Reading substitutions in a nanobody against the protease Prp

The target is Prp, a ribosomal processing cysteine protease from a Bacillota bacterium.

Target sequence: MTKIRLFFNGNDIIGFSAEGHTGFADRGEDIVCAAISVLTQTAVIGLQQELGLKVDVEIKDGLLQCRLPVQVDDRLWQQSQVILRVMYAGLRAILQEYGKQYLDIEEVEQCG

The site spans a helix carrying Q41, V44, I45, Q48 and Q49, a loop with K54 and V55, and a strand from D56 to K60, along with L64 and R67. The binder is a nanobody whose three variable loops are CDR1, CDR2 and CDR3.

Starting binder: QVQLVESGGGLVQAGGSLRLSCAASGFTFIIFNMGWYRQAPGKEREFVAAISSTGDDTYYADSVKGRFTISRDNAKNTVYLQMNSLKPEDTAVYYCAVLNSSGPLGPQKPAYWGQGTQVTVSS

Co-folded model of the target and the binder:
């Protein structure tokens, strides 16, 4: 089961974390883990490569965490929100198709 | 699983050059900063150089600045360290490393290390 946390400031996504444990007991679990990994890492690629943002990226034992930089130009910020909302929409589709035994999504409001 | 395999080490005379390579697999290489570290016998592992995920930014330890150049080829998932004007004090095992990108590019505890490659610089 993979746990995704989306970090919000108001209506804006300012980062996310992906953590989880992959099992080989069920072929469906392997596919869901791969889909989640592609969605989250593709979002990071988009932010770094297409937008040129210097995002904070950390990884340790099954945890990926990404945070947007502060003081981003408004146009780039709105473009970053499109990338992150597309990622979120894909994650919601996976959750709807496979259920909470595979994916849990939490929205976390960040105070300031 | 993360794998980092260094190559290109060996014996070289002082003033000589070597180019180290690090083949990376098991993770999405292009989103991570990468670095080189080294450890001489009986000493702590020390930072040598770092490069940003895109390759646009680099940072060097003072002891190697101007002599060493870090680079990366994201199409080949490979990091390089070009070492010129080698000195006997550069003798060490050199390690490729995966870096977290929290804060400025520079020294940090890496997320992962490779197996290392021996560089020996003789007088």
């Amino acid at each position: 089961m993979t746990k995704i946390r989306l970090f919000f400031n108001g209506n804006d996504i300012i980062g996310f974390s992906a953590e989880g444990h992959t099992g080989f007991a069920d072929r469906g679990e392997d596919i869901v883990c791969a889909a989640i990994s592609v969605l989250t890492q593709t979002a990071v690629i988009g932010l770094q490569q297409e937008l040129g943002l210097k995002v904070d990226v950390e990884i340790k034992d099954g945890l990926l965490q990404c945070r947007l930089p502060v003081q981003v130009d408004d146009r780039l910020w709105q473009q970053s929100q499109v990338i992150l909302r597309v990622m979120y929409a894909g994650l919601r589709a996976i959750l709807q198709e496979y259920g909470k035994q595979y994916l849990d999504i939490e929205e976390v409001e960040q105070c300031g | 699983q993360v794998q980092l395999v260094e190559s290109g080490g060996g014996l070289v005379q002082a003033g000589g050059s070597l180019r180290l390579s690090c083949a990376a697999s098991g993770f999405t290489f292009i989103i991570f900063n990468m670095g080189w570290y080294r450890q001489a016998p009986g000493k702590e592992r020390e930072f040598v150089a770092a490069i940003s995920s895109t390759g646009d930014d680099t940072y060097y330890a003072d002891s190697v600045k101007g002599r060493f150049t870090i680079s990366r080829d994201n199409a080949k998932n490979t990091v390089y360290l070009q070492m010129n004007s080698l000195k006997p004090e550069d003798t060490a095992v050199y390690y490729c490393a995966v870096l977290n990108s929290s804060g400025p590019l520079g020294p940090q505890k890496p997320a992962y290390w490779g197996q290392g490659t021996q560089v020996t610089v003789s007088s």

Both chains are numbered sequentially, without an antibody numbering scheme. All structures and effects on binding come from computation, not measurement. Every substitution is in the binder, and each mutant is compared with the template, the best design so far. The first template is the starting binder, which has no reliably predicted pose.

How does D57S/L105T/P107D look for binding? Promising: predicted binding improves, and this becomes the template. A pose emerges in which S57 in CDR2 hydrogen-bonds to target K54, while T105 and D107 in CDR3 make no lasting contact. Replacing a leucine and a rigid proline with polar residues may alter the loop's shape, but none of the three can be credited alone.

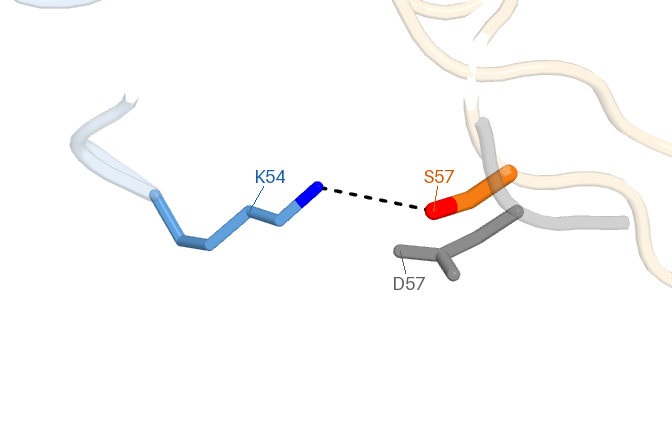
D57S beside target K54, with the old side chain gray, the new one orange and target residues blue. In every panel, a dashed line is a polar contact in that particular model; a bond that most other predictions lack is treated as absent in the text.

Should G26F/S102N bind worse than the template? Yes, it is predicted to. G26 in CDR1 has no regular contact, and S102 in CDR3 only grazes target D56 and E58. The mutant cannot be placed reliably, and those sparse contacts do not explain why.

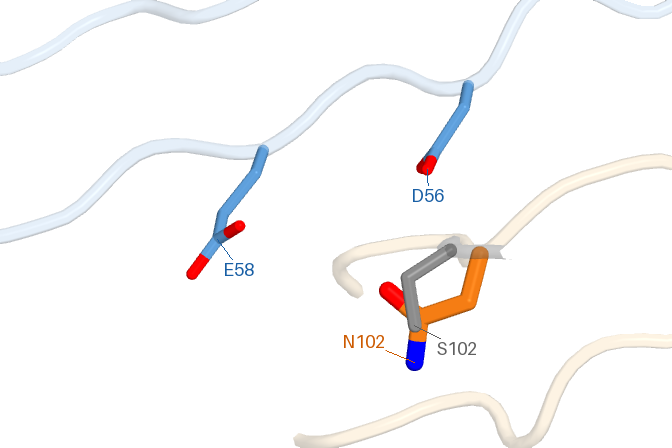
S102N with target D56 and E58.

Does G26F/S102Y/G103A weaken or strengthen the binder's grip? It weakens it greatly in the prediction, leaving the pose uncertain. In the template, the backbone of G103 in CDR3 hydrogen-bonds to target D56. Since G26F recurs here, CDR1 may need that glycine's flexibility, though the substitution is never tested alone.

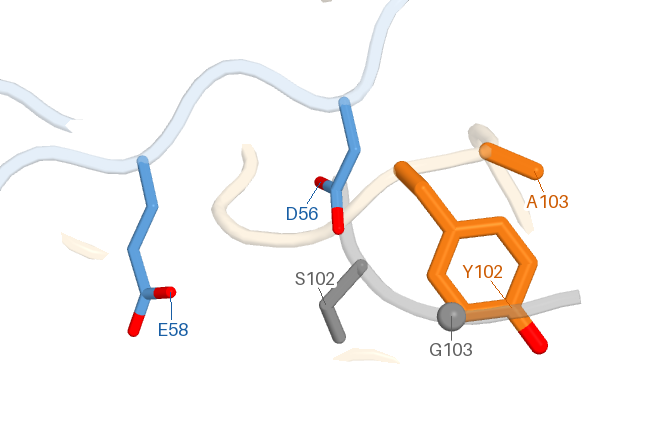
S102Y and G103A with target D56 and E58.

Does S57T/Y112R bind more tightly than the template? No; predicted binding is weaker, with no dependable pose. S57 bonds to target K54, and Y112 in CDR3 rests against target I59. Threonine keeps a hydroxyl, whereas arginine puts a charge in place of a ring, making Y112R the likelier culprit.

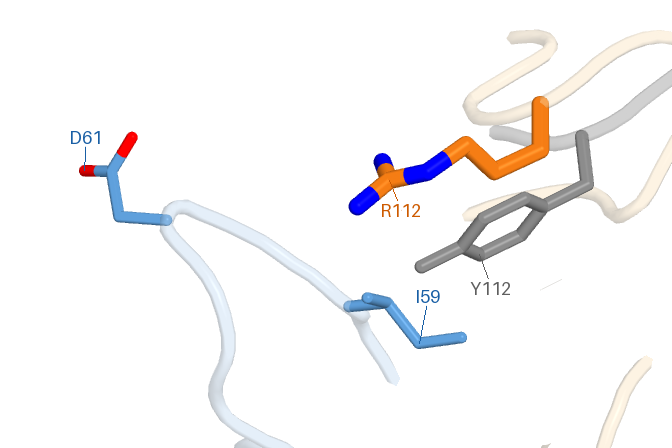
Y112R with target I59 and D61.

If I31T/S102H were built, would it beat the template? Probably not; it is expected to fall far short, and its placement is unclear. I31 in CDR1 nestles among target V44, I45 and V57 while its backbone bonds to Q48. Smaller, polar threonine plausibly suits this greasy patch poorly, although histidine at the lightly engaged position 102 may contribute.

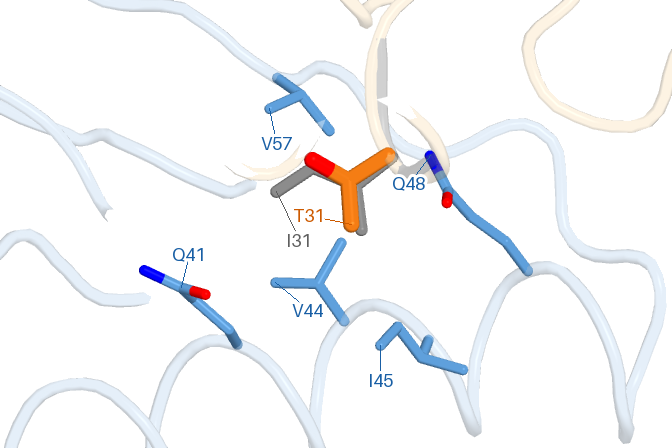
I31T, laid onto the template's pose, with target Q41, V44, I45, Q48 and V57.

Up, down or flat: predicted binding after Y112K? Down. This single substitution removes the ring lying against target I59, and the pose becomes unreliable. A flexible, charged lysine seems a poor replacement on that nonpolar surface, which also fits the arginine result.

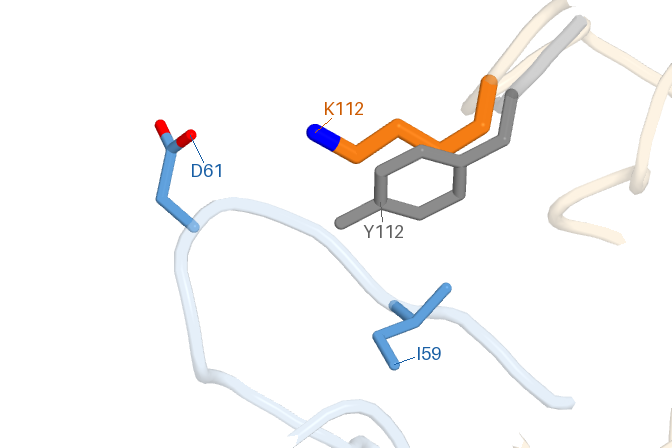
Y112K with target I59 and D61.

How does T28S/I30N look for binding? Very poor; predicted binding deteriorates sharply, and no clear pose remains. Both CDR1 residues face the target helix, T28 touching and hydrogen-bonding to Q41, and I30 leaning on I45. Serine drops a methyl group and asparagine is polar, so either could loosen the fit.

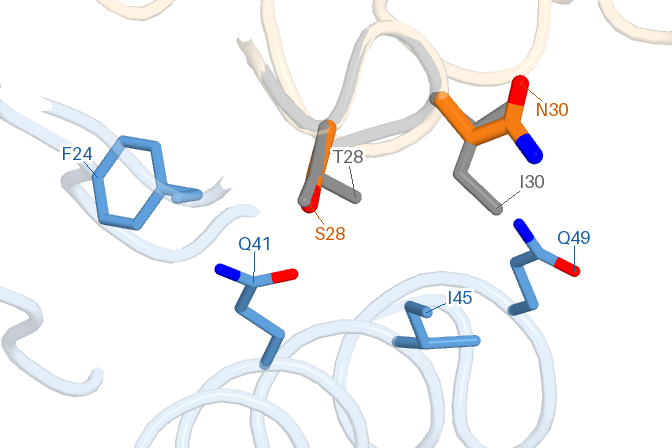
T28S and I30N, laid onto the template's pose, with target F24, Q41, I45 and Q49.

Should S53G bind worse than the template? Yes, far worse by prediction, with no settled pose. S53 in CDR2 only brushes target Q48, so the contact hardly accounts for the size of the loss. Glycine may make the loop too flexible, or remove a hydroxyl that helps organize it.

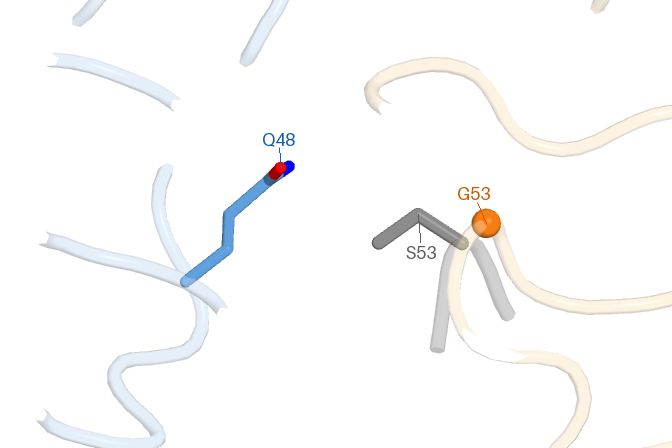
S53G with target Q48.

Does I30V/S53M weaken or strengthen the grip? It weakens the modelled grip severely, and the pose is in doubt. Valine offers less reach toward target I45 than I30 does, and methionine puts a long nonpolar chain beside target Q48. Together with S53G, this suggests a preference for a small polar residue at 53, though I30V could share the blame.

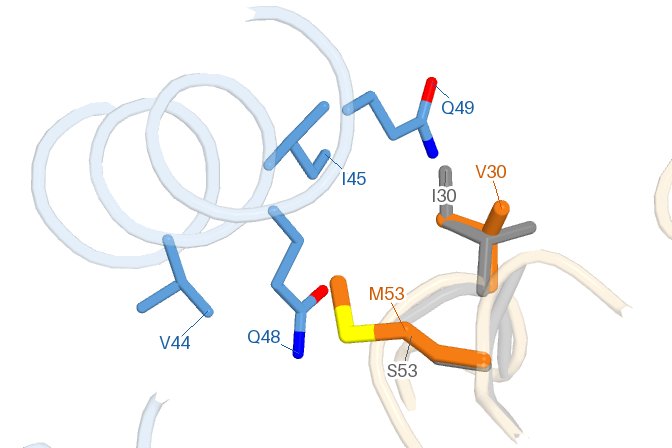
S53M and I30V, laid onto the template's pose, with target V44, I45, Q48 and Q49.

Does F32D/G103D/A111N bind more tightly than the template? No; computed binding is much weaker, without a trustworthy pose. F32 in CDR1 covers target V57 and I59, G103 bonds to target D56, and A111 in CDR3 skims I59. One new aspartate would face nonpolar side chains and the other a like charge, both plausible penalties.

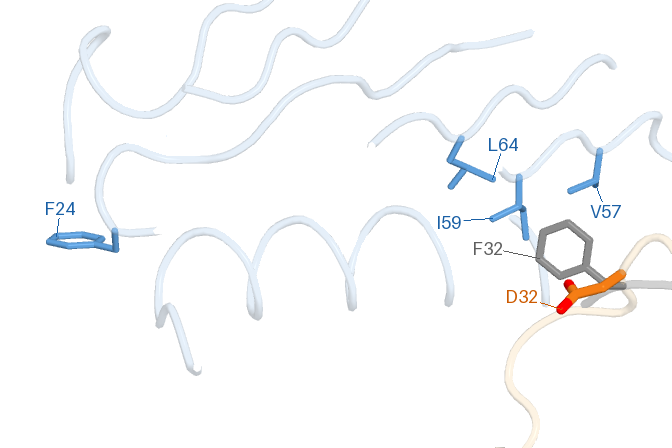
F32D with target F24, V57, I59 and L64.

If F27L/N100F were built, would it beat the template? Probably not; it is predicted to trail by a wide margin, with its position unresolved. F27 in CDR1 has no consistent target contact, but N100 in CDR3 lies against target E58 and I59 and hydrogen-bonds to the I59 backbone. A phenylalanine side chain cannot make that bond, which may explain the loss.

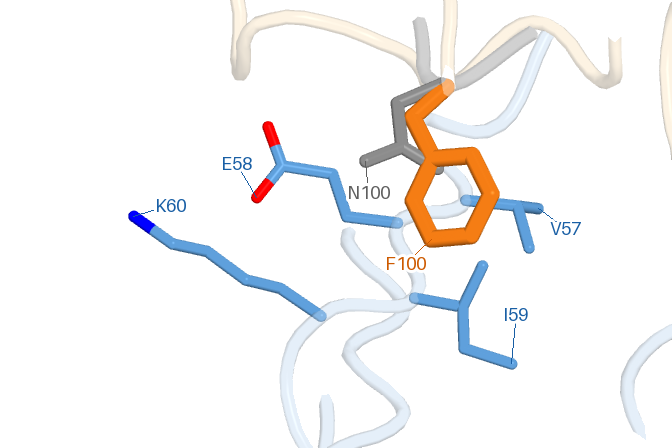
N100F, laid onto the template's pose, with target V57, E58, I59 and K60.

Up, down or flat: predicted binding after T28S/I30E/Y112W? Far down, with no convincing pose. The substitutions disturb contacts with target Q41, I45 and I59, respectively. A charged glutamate against I45 is a likely liability, so this says little about tryptophan at 112.

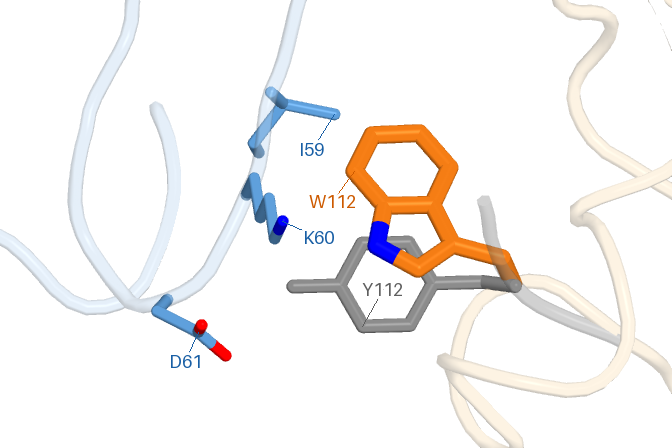
Y112W, laid onto the template's pose, with target I59, K60 and D61.

How does S57D/P104R look for binding? Promising: predicted binding improves, and this is the new template. Restoring the original aspartate turns the hydrogen bond with target K54 into a salt bridge. R104 in CDR3 lightly touches target D56 and V70, where proline had no lasting contact. Elsewhere, binder I31 reaches target L64 and binder S102 bonds to D56. The charge pair is an appealing explanation, though not an isolated one, and it suggests that the first mutant's gain came from CDR3.

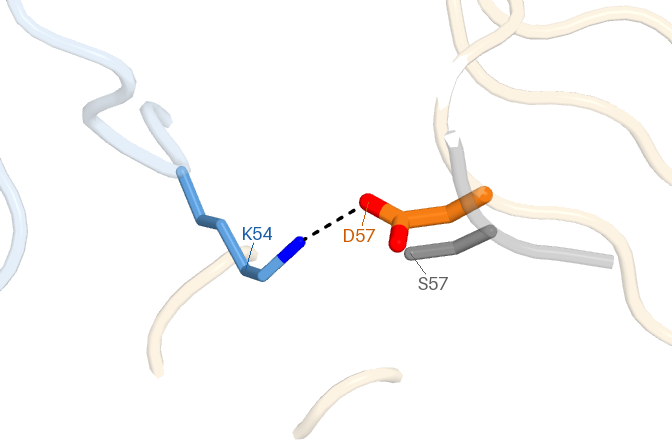
S57D with target K54.

Should I30Y/S101H bind worse than the template? Yes, it is expected to bind much worse, and its pose is uncertain. I30 sits against target I45, while S101 in CDR3 pairs backbone to backbone with target V57. Both replacements are bulky rings, which may crowd the helix or push CDR3 off the strand.

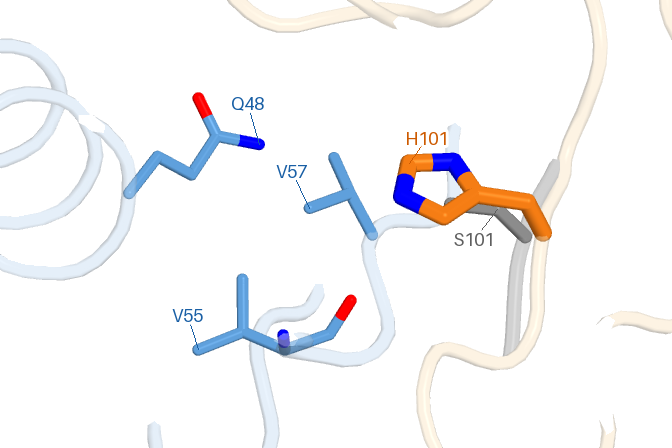
S101H with target Q48, V55 and V57.

Does G103Y weaken or strengthen the grip? It strengthens the predicted grip and is carried forward. Tyrosine keeps the backbone hydrogen bond to target D56 and adds packing against target K54 and V55. With only one substitution, the added surface is the likely reason. It also shows that position 103 has room, so size alone is unlikely to explain the earlier alanine and aspartate mutants.

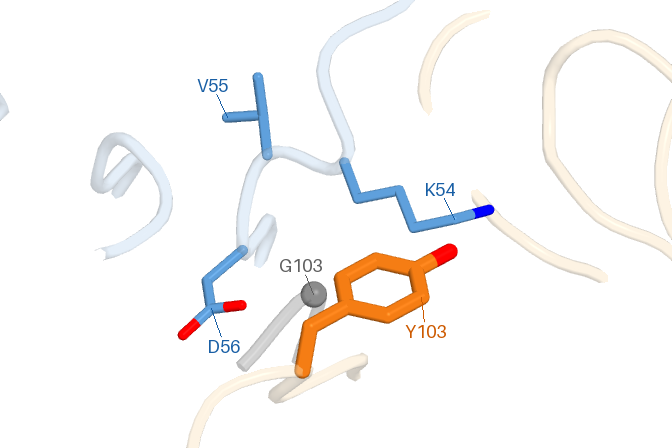
G103Y with target K54, V55 and D56.

Does S102F/D107E bind more tightly than the template? Yes, in the prediction it does, and both substitutions join the template. Where serine skimmed target D56 and E58, F102 lies against E58, presumably along its nonpolar stem. Position 107 still makes no steady contact. Binder S101 gains a hydrogen bond to the target V57 backbone, and binder R104 now presses against D56 and bonds to it through its backbone. The ring may seat the loop better, though D107E could help indirectly.

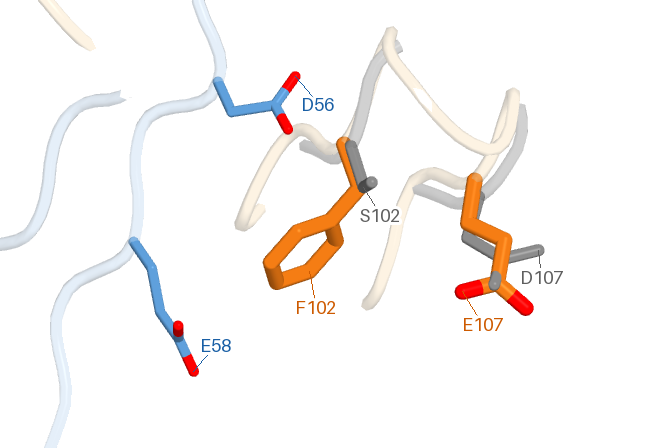
S102F and D107E with target D56 and E58.

If F102M/Y103F/Y112H were built, would it beat the template? Probably not; it is modelled as far weaker. F103 keeps tyrosine's contacts, but M102 only grazes target D56 and E58, and H112 scarcely reaches target I59. Binder T54 in CDR2 loses its packing on target Q48 and Q49, and binder S101 loses one bond to the target V57 backbone. Poorer packing at 102 and 112 looks more responsible than the missing hydroxyl at 103.

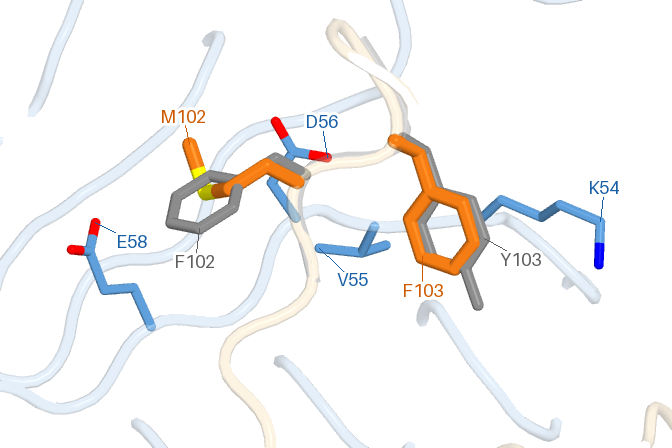
Y103F and F102M with target K54, V55, D56 and E58.

Up, down or flat: predicted binding after F32V/F102S? Down. V32 makes only glancing contact with target V57 and I59, and S102 trades packing on target E58 for a hydrogen bond to D56. The contacts that binder S101 and R104 gained alongside F102 disappear. The new bond apparently cannot make up for losing two rings.

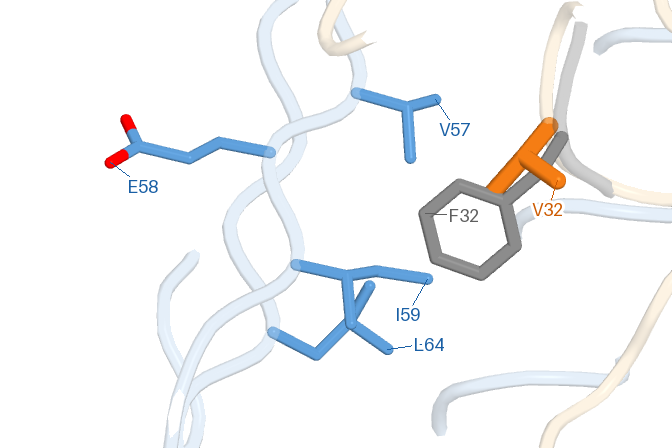
F32V with target V57, E58, I59 and L64.

How does F32L/R104S look for binding? Poor; predicted binding deteriorates. L32 keeps target I59 but loses V57. S104 keeps the backbone bond to target D56, adds another bond and removes a positive charge near target R67, but gives up arginine's packing on both. Binder F27 and V98 gain contact with I59, and the F102 backbone bonds to D56. However, binder T28 stops packing on target Q41, and binder S101 loses both bonds to V57. The interface seems to shift, and either substitution could be responsible.

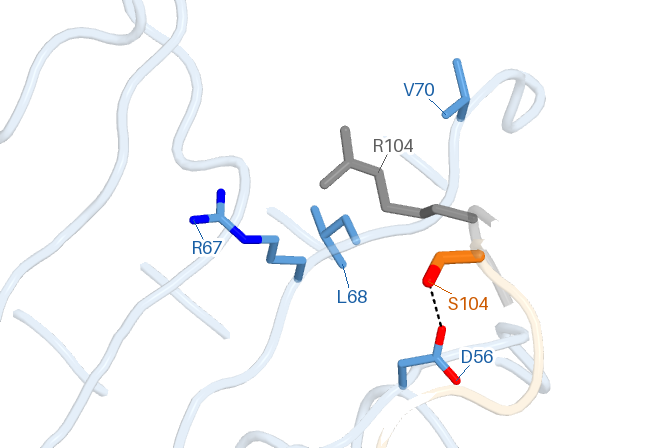
R104S with target D56, R67, L68 and V70.

The best design overall is the template established by S102F/D107E. It has a confidently modelled interface and is predicted to bind far better than the start, from which it differs by S102F/G103Y/P104R/L105T/P107E.

Final binder: QVQLVESGGGLVQAGGSLRLSCAASGFTFIIFNMGWYRQAPGKEREFVAAISSTGDDTYYADSVKGRFTISRDNAKNTVYLQMNSLKPEDTAVYYCAVLNSFYRTGEQKPAYWGQGTQVTVSS

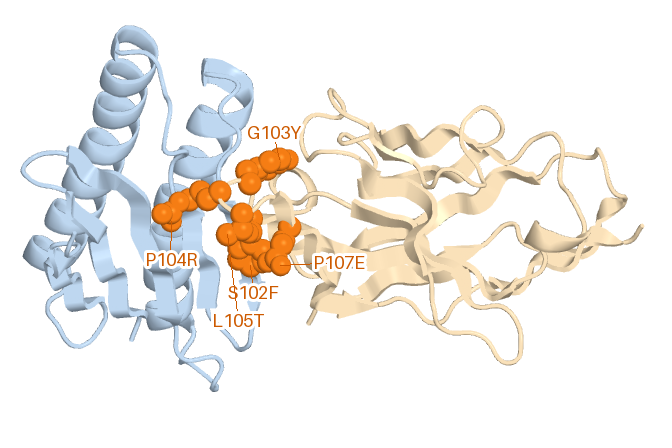
The whole final complex, with the target pale blue, the binder pale orange and side chains that differ from the start as orange spheres.

Against this target, the predictions favor a nonpolar CDR1 surface: binder I30 and I31 on target V44 and I45, and a full phenylalanine ring at 32 across target V57 and I59. Polar residues flank it, with binder T28 bonding to target Q41, S53 bonding to Q48, and T54 resting on Q48 and Q49. An aspartate at binder position 57 complements target K54.

Along the target strand, they favor compact polar residues at binder 100 and 101 that bond to the backbone of I59 and V57. Aromatic rings suit binder 102, 103 and 112, covering target E58, K54 with V55, and I59, respectively. Binder R104 fits against target D56 despite the like charge of target R67 nearby.

The predictions argue against charged or smaller residues on the nonpolar contacts, glycine at binder 53, and bulky rings at 100 or 101. Only Y112K, S53G and G103Y were tested singly, so the other preferences are inferred from combined substitutions and modelled contacts.